# Editing a minibinder against fluoroacetyl-CoA thioesterase

This site on fluoroacetyl-CoA thioesterase from Eubacteriales posed a mixed chemical problem. A strand with backbone groups open to hydrogen bonding lay beside a helix and loop where nonpolar side chains sat among glutamates. A binder had to cover the nonpolar surface while accommodating the charges around it.

Target sequence: MLKTGIKGFRELMVTGENTASALGSGRLCVLATPALAGLVERTCWESVEPLLEEGETTVGTALAIKHLAPTPVGMKVWCESRLVQADGRRMVFQAEVFDESGKIGEGEHERFLVRAERFQQKADAKGNLQQGKEQEING

Starting binder sequence: QSAARWKRLSMRDPEGRRILRLIQEQNGVSFDEEDVEEVILFRVGPNEFLLAIIFKNGDINTYGFRDPDARRQ

Co-folded model of the target and the binder:
Amino acid sequence: MLKTGIKGFRELMVTGENTASALGSGRLCVLATPALAGLVERTCWESVEPLLEEGETTVGTALAIKHLAPTPVGMKVWCESRLVQADGRRMVFQAEVFDESGKIGEGEHERFLVRAERFQQKADAKGNLQQGKEQEING
Amino acid sequence: QSAARWKRLSMRDPEGRRILRLIQEQNGVSFDEEDVEEVILFRVGPNEFLLAIIFKNGDINTYGFRDPDARRQ
Repeated sequence: MLKTGIKGFRELMVTGENTASALGSGRLCVLATPALAGLVERTCWESVEPLLEEGETTVGTALAIKHLAPTPVGMKVWCESRLVQADGRRMVFQAEVFDESGKIGEGEHERFLVRAERFQQKADAKGNLQQGKEQEING
Repeated sequence: QSAARWKRLSMRDPEGRRILRLIQEQNGVSFDEEDVEEVILFRVGPNEFLLAIIFKNGDINTYGFRDPDARRQ
């Protein structure tokens, strides 16, 4: 059982590869909003993953962020997350993101606990259903 | 899903203390090792790890890190 209050920490270097222009989310060479969103999600799922039982993982179901300030190439950003709700298989996180000048973003993120192999197999079965229909038609 | 993905280490274990110091260096954080009850090491990829730090007061903080001295099994 996960305890609320679990904290996660992750940093990211802003490079030419994660700017808005590089990712197609704008034309400026600053940290892309989708890269900020990815940092928030990564911080959240990694914060609890070591505490899960064998065969378990989490999957993201909602992510809301505000990108409050730009960060240029060559600066480091970091995310701090906190597990604020844990109810059955559902988890909600709050996160803040900073660069050396201060707060640059914040987020709220929802994840669900799943059985890793079973969840993956169900996702893959969507492709197997297509293959099964082809085999029935051909055979 | 093998037991090799998780490893619990106490602060009596020199490896636990070494990794804790590595976390502080790599993430620019500082905490008192005497406040730590145990740590859970978790492998995410070939050279990527997570450390869940369980403090004696019940707080839990998880950090990502790289360990250049780790050997692949």

All structures and changes in binding came from computation, not measurement. In the starting model, the binder's fourth strand paired with the target's backbone at Lys7 and Phe9, while its other strands gathered around target Pro50. Each candidate was made from the incumbent, the best design so far, and compared with it.

## Trp6Phe + Asn61Val

Binder Trp6, on the first strand, hydrogen-bonded to the backbone of target Pro50 and lay against Glu53 and Glu54. Binder Asn61, on the fourth, touched target Lys7 and Phe9. The Trp6Phe + Asn61Val variant's predicted grip was no tighter or looser than before, and the incumbent stayed.

Phe6 made no lasting contact and Val61 kept only Lys7, while binder Asn27 picked up Phe9. The tryptophan's contacts may have been worth little, although the paired edits could have offset each other.

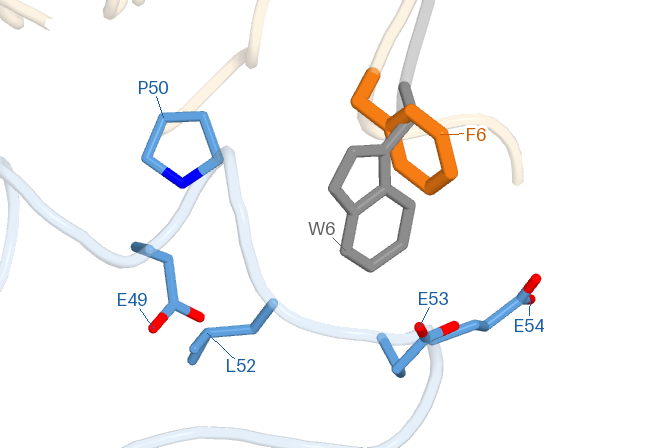
Trp6Phe near target Glu49, Pro50, Leu52, Glu53 and Glu54, with the old side chain gray, the new one orange and target residues blue. Only one of the repeated predictions is pictured each time, with dashes for its possible hydrogen bonds; some don't hold up in repeat predictions, and the text doesn't count them.

## Ser2Glu + Ile40Tyr

Binder Ser2, in a loop, had no stable partner, and second-strand Ile40 only grazed target Pro50 and Leu51. Edited by Ser2Glu + Ile40Tyr, the binder was predicted to bind far less strongly, and the candidate was dropped.

No reliable bound arrangement emerged. A bulky tyrosine may have crowded the target helix, but neither edit was tried alone.

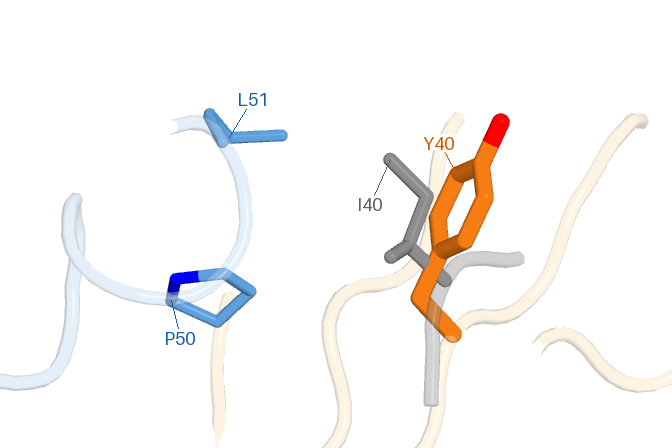
Ile40Tyr beside target Pro50 and Leu51.

## Trp6Lys

Binder Trp6, with its bond to target Pro50 and its ring against Glu53 and Glu54, became lysine. Following this edit, predicted binding was enhanced, and the candidate became the incumbent.

Lys6 hydrogen-bonded to the backbone of target Pro50 and Leu52. Binder Ser2 gained contact with target Glu54, while binder Ala52 lost Leu51. A flexible amine probably suited the carbonyls at the helix end better than either aromatic ring did.

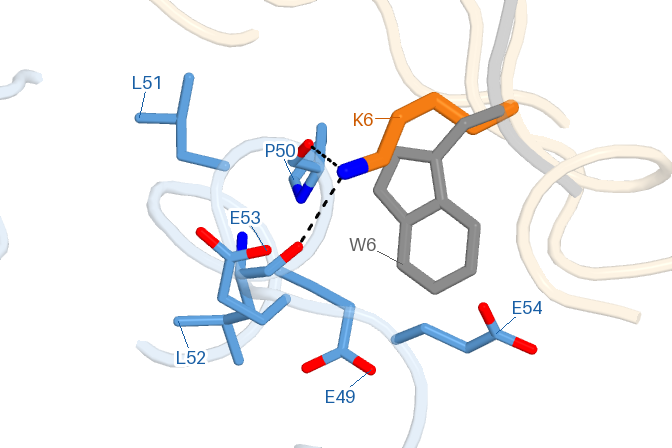
Trp6Lys with target residues Glu49 through Glu54.

## Ile60Trp

Binder Ile60, on the fourth strand, nestled against target Ile6 and Leu51 and paired its backbone with Lys7. The computed verdict on Ile60Trp was a probable impairment, and a large one, so isoleucine stayed.

The complex could not be modelled with confidence. The indole was plausibly too big for the space between the target's strand and helix.

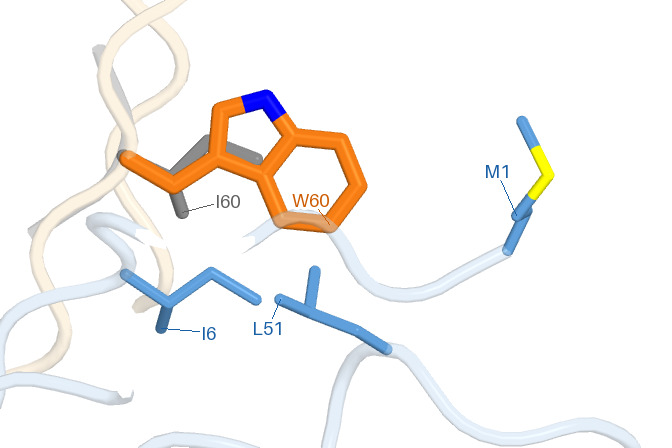
Ile60Trp with target Met1, Ile6 and Leu51.

## Ile60Val

The same binder isoleucine, against target Ile6 and Leu51, was shortened to valine. This variant's modelled grip was neither tighter nor looser, leaving the incumbent in place.

Val60 preserved that packing and the backbone bond to Lys7, though binder Ser2 lost target Glu54. A compact, branched side chain appeared sufficient here.

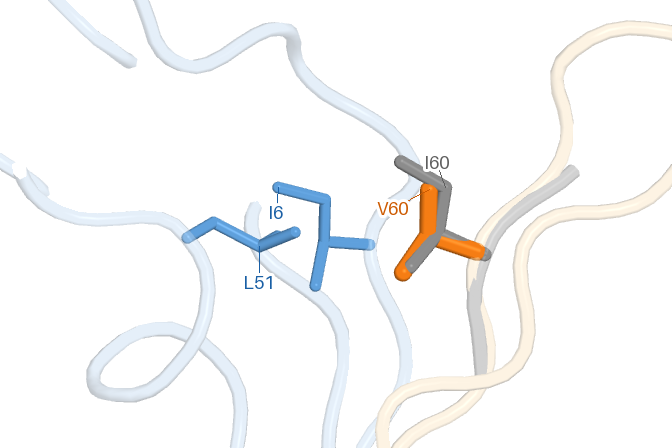
Ile60Val beside target Ile6 and Leu51.

## Gln1Ala

Gln1, at the binder's amino terminus, had no persistent target contact. With Gln1Ala, the binder was expected to bind about as strongly, and the edit was not kept. Alanine found no partner either, which probably explained the indifference.

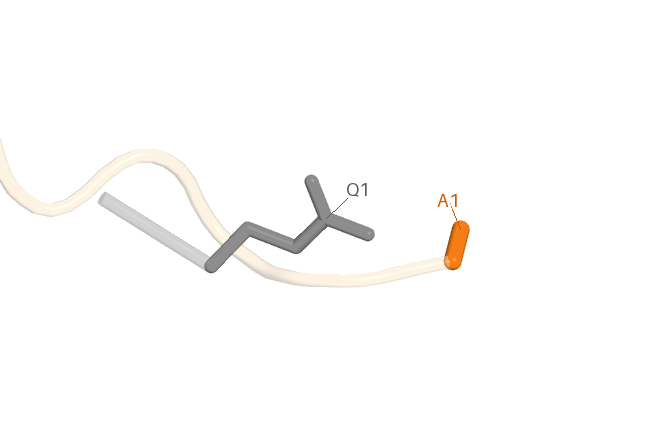
Gln1Ala, with the old binder laid onto the new pose and no target residue close enough to draw.

## Phe42Asp

Binder Phe42, on the second strand, rested on target Glu49 and Pro50. Following Phe42Asp, computed binding was enhanced, and this candidate took over as incumbent.

Asp42 still touched Pro50 but put a negative charge near Glu49, which would ordinarily be unfavorable. Meanwhile, binder Lys6 moved its backbone bond from Pro50 to Glu49, and both it and binder Ile40 settled against Pro50. Binder Ser2 lost target Glu54. Removing the ring may have let neighboring side chains close around the proline.

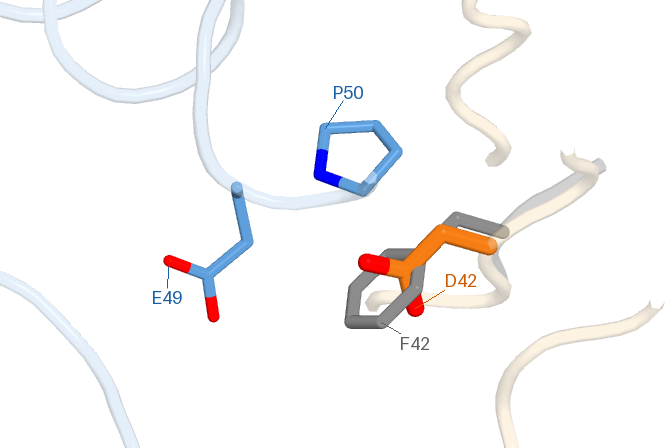
Phe42Asp beside target Glu49 and Pro50.

## Asp42Gly

Binder Asp42, touching target Pro50 near Glu49, was cut back to glycine. The prediction for Asp42Gly was a probable impairment, and aspartate was retained.

Gly42 had no lasting target contact. Relief from charge repulsion apparently did not repay the lost packing, and glycine may also have loosened the strand.

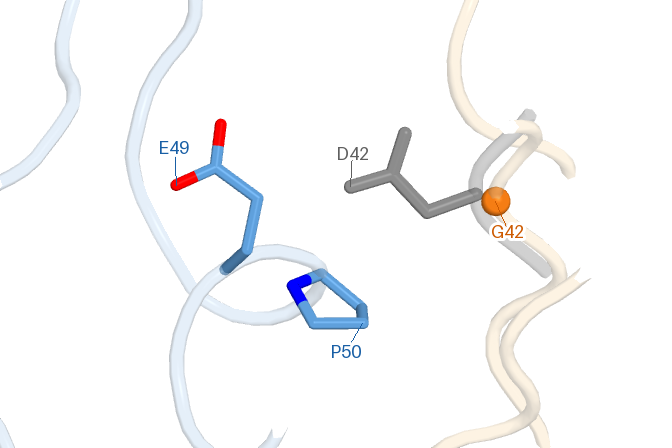
Asp42Gly beside target Glu49 and Pro50.

## Asp42Glu + Gly64Ile

Binder Asp42 lay by target Glu49 and Pro50, while fourth-strand Gly64 only brushed target Phe9 and Arg10. The Asp42Glu + Gly64Ile variant's predicted grip was far looser than before, and it was set aside.

Glu42 remained near the like-charged Glu49 without packing against Pro50, and Ile64 reached Arg10. Contact with target Phe9 passed from binder Asn27 to Asn61, and binder Glu48 lost its salt bridge to target Arg42. Repulsion without compensating packing may have hurt, but the isoleucine's share could not be separated.

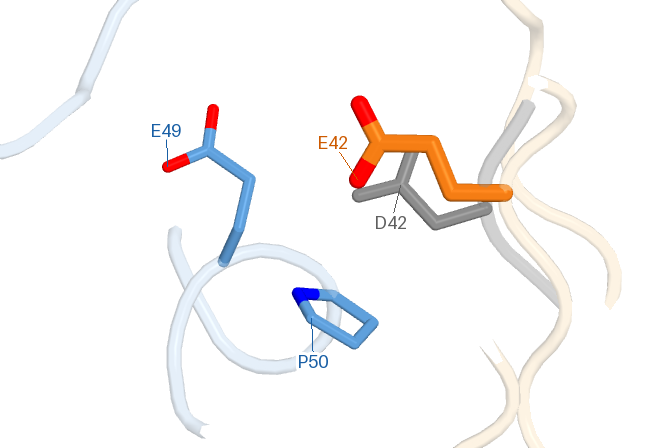
Asp42Glu beside target Glu49 and Pro50.

## Val44Met

Binder Val44, on the second strand, made marginal contact with target Glu49. Edited by Val44Met, the binder was predicted to bind about as strongly, so valine stayed. Met44 reached target Trp45, a contact perhaps too peripheral to matter.

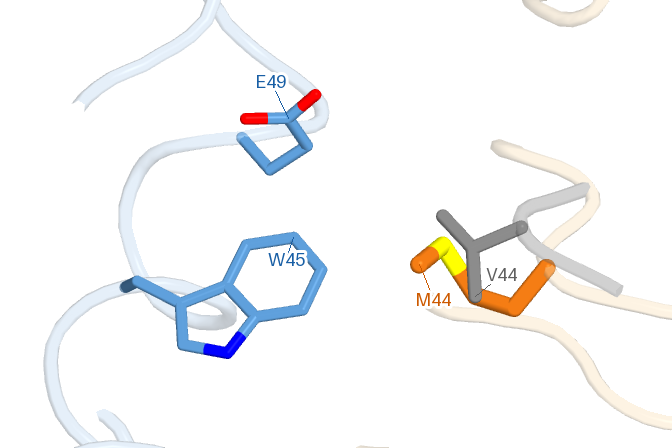
Val44Met with target Trp45 and Glu49.

## Ile19Ala + Gly64Pro

Ile19, in the binder's first helix, had no steady partner on the target, and binder Gly64 skimmed target Phe9 and Arg10. Following Ile19Ala + Gly64Pro, modelled binding was enhanced, and both edits entered the incumbent.

Pro64 leaned on Arg10, Ala19 made no lasting contact, and the bridge from binder Glu48 to target Arg42 was lost. Proline may have added packing while stiffening the strand's end, although an indirect effect of Ala19 remained possible.

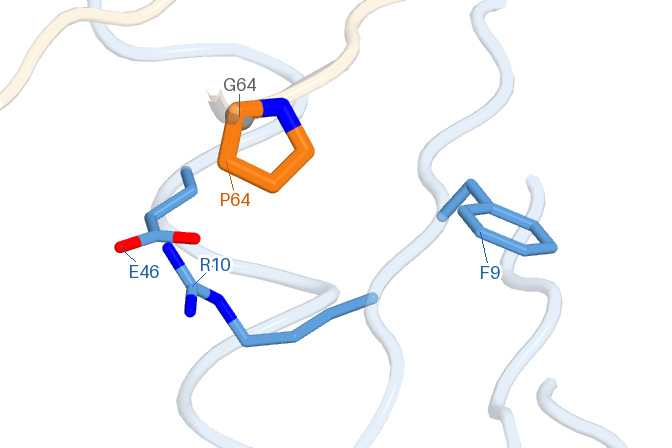
Gly64Pro with target Phe9, Arg10 and Glu46.

## Asp42Lys

Asp42Lys reversed the charge of the binder residue lying against target Pro50 and near Glu49. The computed result was a probable wash, and the incumbent stood.

Lys42 touched both residues and formed a salt bridge with Glu49. However, binder Lys6 shifted its backbone bond from Glu49 back to Pro50 and stopped packing against the proline. These changes may have cancelled, or the exposed bridge may have been worth little in water.

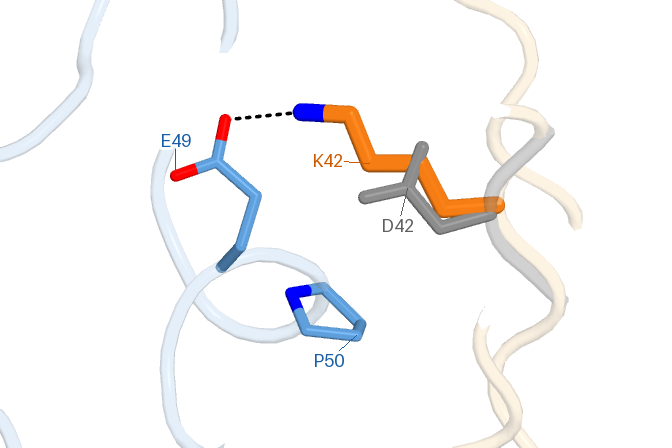
Asp42Lys beside target Glu49 and Pro50.

## Val44Met on the Ala19 and Pro64 background

In this incumbent, binder Val44 had no consistent target contact. The Val44Met variant's predicted grip was no tighter or looser, and the edit was left out. Methionine again met target Trp45, suggesting that this contact added little in either background.

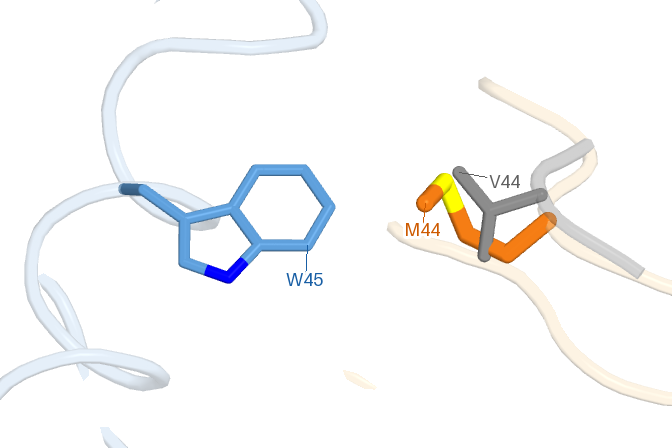
Val44Met beside target Trp45.

## Lys6Val + Thr62Val

Binder Lys6 bonded to the backbone of target Glu49 and Leu52 and touched Pro50. Binder Thr62, on the fourth strand, paired with target Lys7 and Phe9, lay against Ser47 and Pro50, and hydrogen-bonded to the Ser47 backbone. With both changed to valine, the binder was expected to bind less strongly, and the candidate was rejected.

Val6 scarcely reached Pro50, and binder Ala52 lost target Leu51. Val62 kept the pairing and packing but, lacking a hydroxyl, gave up the Ser47 bond. Lost side-chain hydrogen bonds were the likely cost, though it could not be divided between the edits.

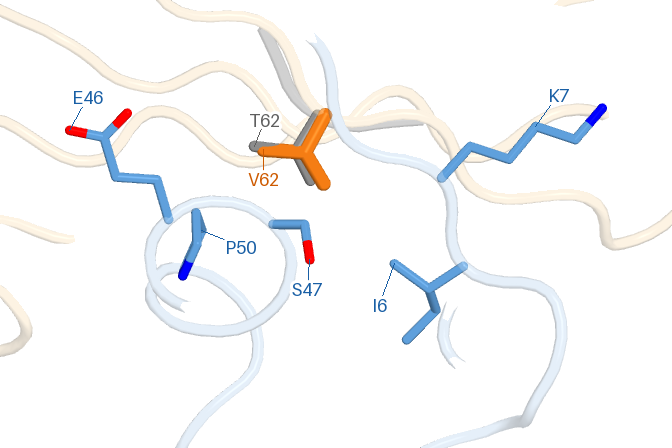
Thr62Val with target Ile6, Lys7, Glu46, Ser47 and Pro50.

## Asp42Lys + Val44Met

Binder Asp42 sat against target Pro50 near Glu49, while binder Val44 lacked a regular partner. Following Asp42Lys + Val44Met, predicted binding was essentially unaltered, and neither edit was adopted.

Lys42 bridged to Glu49, Met44 touched target Trp45, and binder Lys6 rearranged as it had with Asp42Lys alone. The edits showed no sign of reinforcing each other.

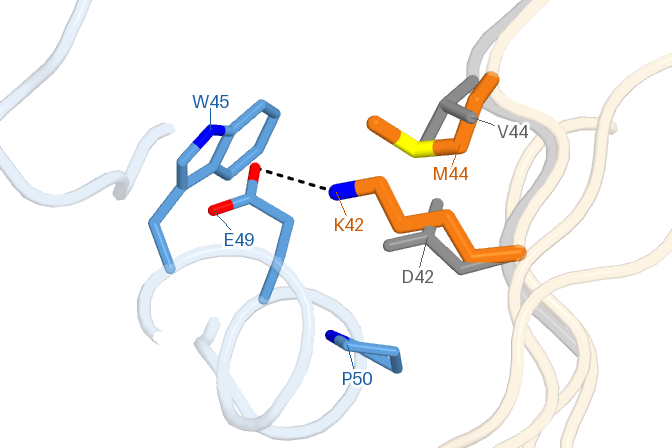
Asp42Lys + Val44Met with target Trp45, Glu49 and Pro50.

## Val36Ile

Val36, in a binder loop, made no sustained contact with the target. Val36Ile was predicted to be a probable wash, and the incumbent remained.

Ile36 also lacked a partner. The salt bridge between binder Glu48 and target Arg42 returned, apparently without benefit.

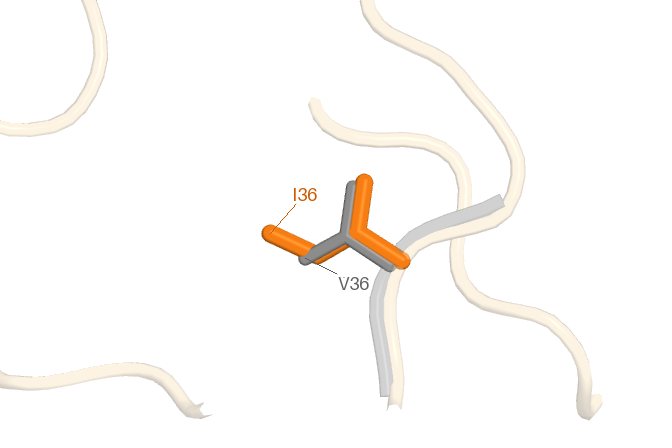
Val36Ile, with no target residue close enough to draw.

## What this target wanted from a binder

The best design overall carried Trp6Lys + Ile19Ala + Phe42Asp + Gly64Pro. Its predicted binding was far better than that of the start, and its interface was modelled with confidence.

Final binder sequence: QSAARKKRLSMRDPEGRRALRLIQEQNGVSFDEEDVEEVILDRVGPNEFLLAIIFKNGDINTYPFRDPDARRQ

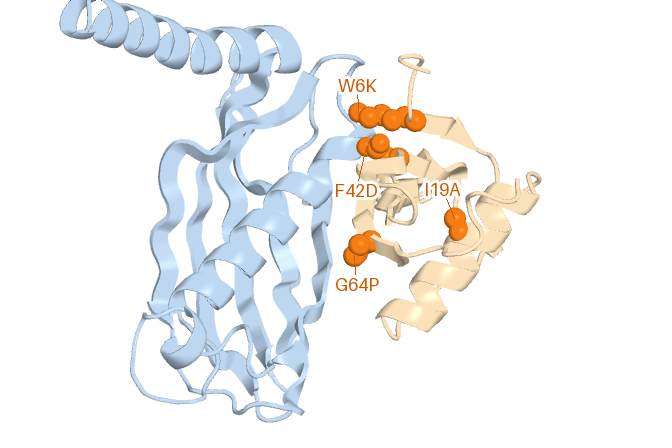
The whole final complex, with the target pale blue, the binder pale orange and side chains that differ from the start as orange spheres.

The predictions favored a binder strand paired with target Lys7 and Phe9, carrying a compact branched residue at position 60 and threonine at 62. Along it, binder Gly58 bonded to target Lys3, Asn61 touched Lys7, and Tyr63 joined helical Asn27 against Phe9. Binder Pro64, against target Arg10, was favored, though tested only alongside Ala19.

On the target helix, binder Ile40, Leu50 and Ala52 supplied nonpolar cover for Pro50. The predictions preferred lysine at binder position 6, donating hydrogen bonds to the target backbone, and a polar side chain at 42 that still reached Pro50, with aspartate and lysine serving about equally.

They disfavored tryptophan at 60 and glycine at 42, as well as the pairs Ser2Glu + Ile40Tyr, Asp42Glu + Gly64Ile and Lys6Val + Thr62Val. Added salt bridges and contact with target Trp45 brought no predicted gain, so close fit around Pro50 and hydrogen bonds to the target backbone appeared to matter more.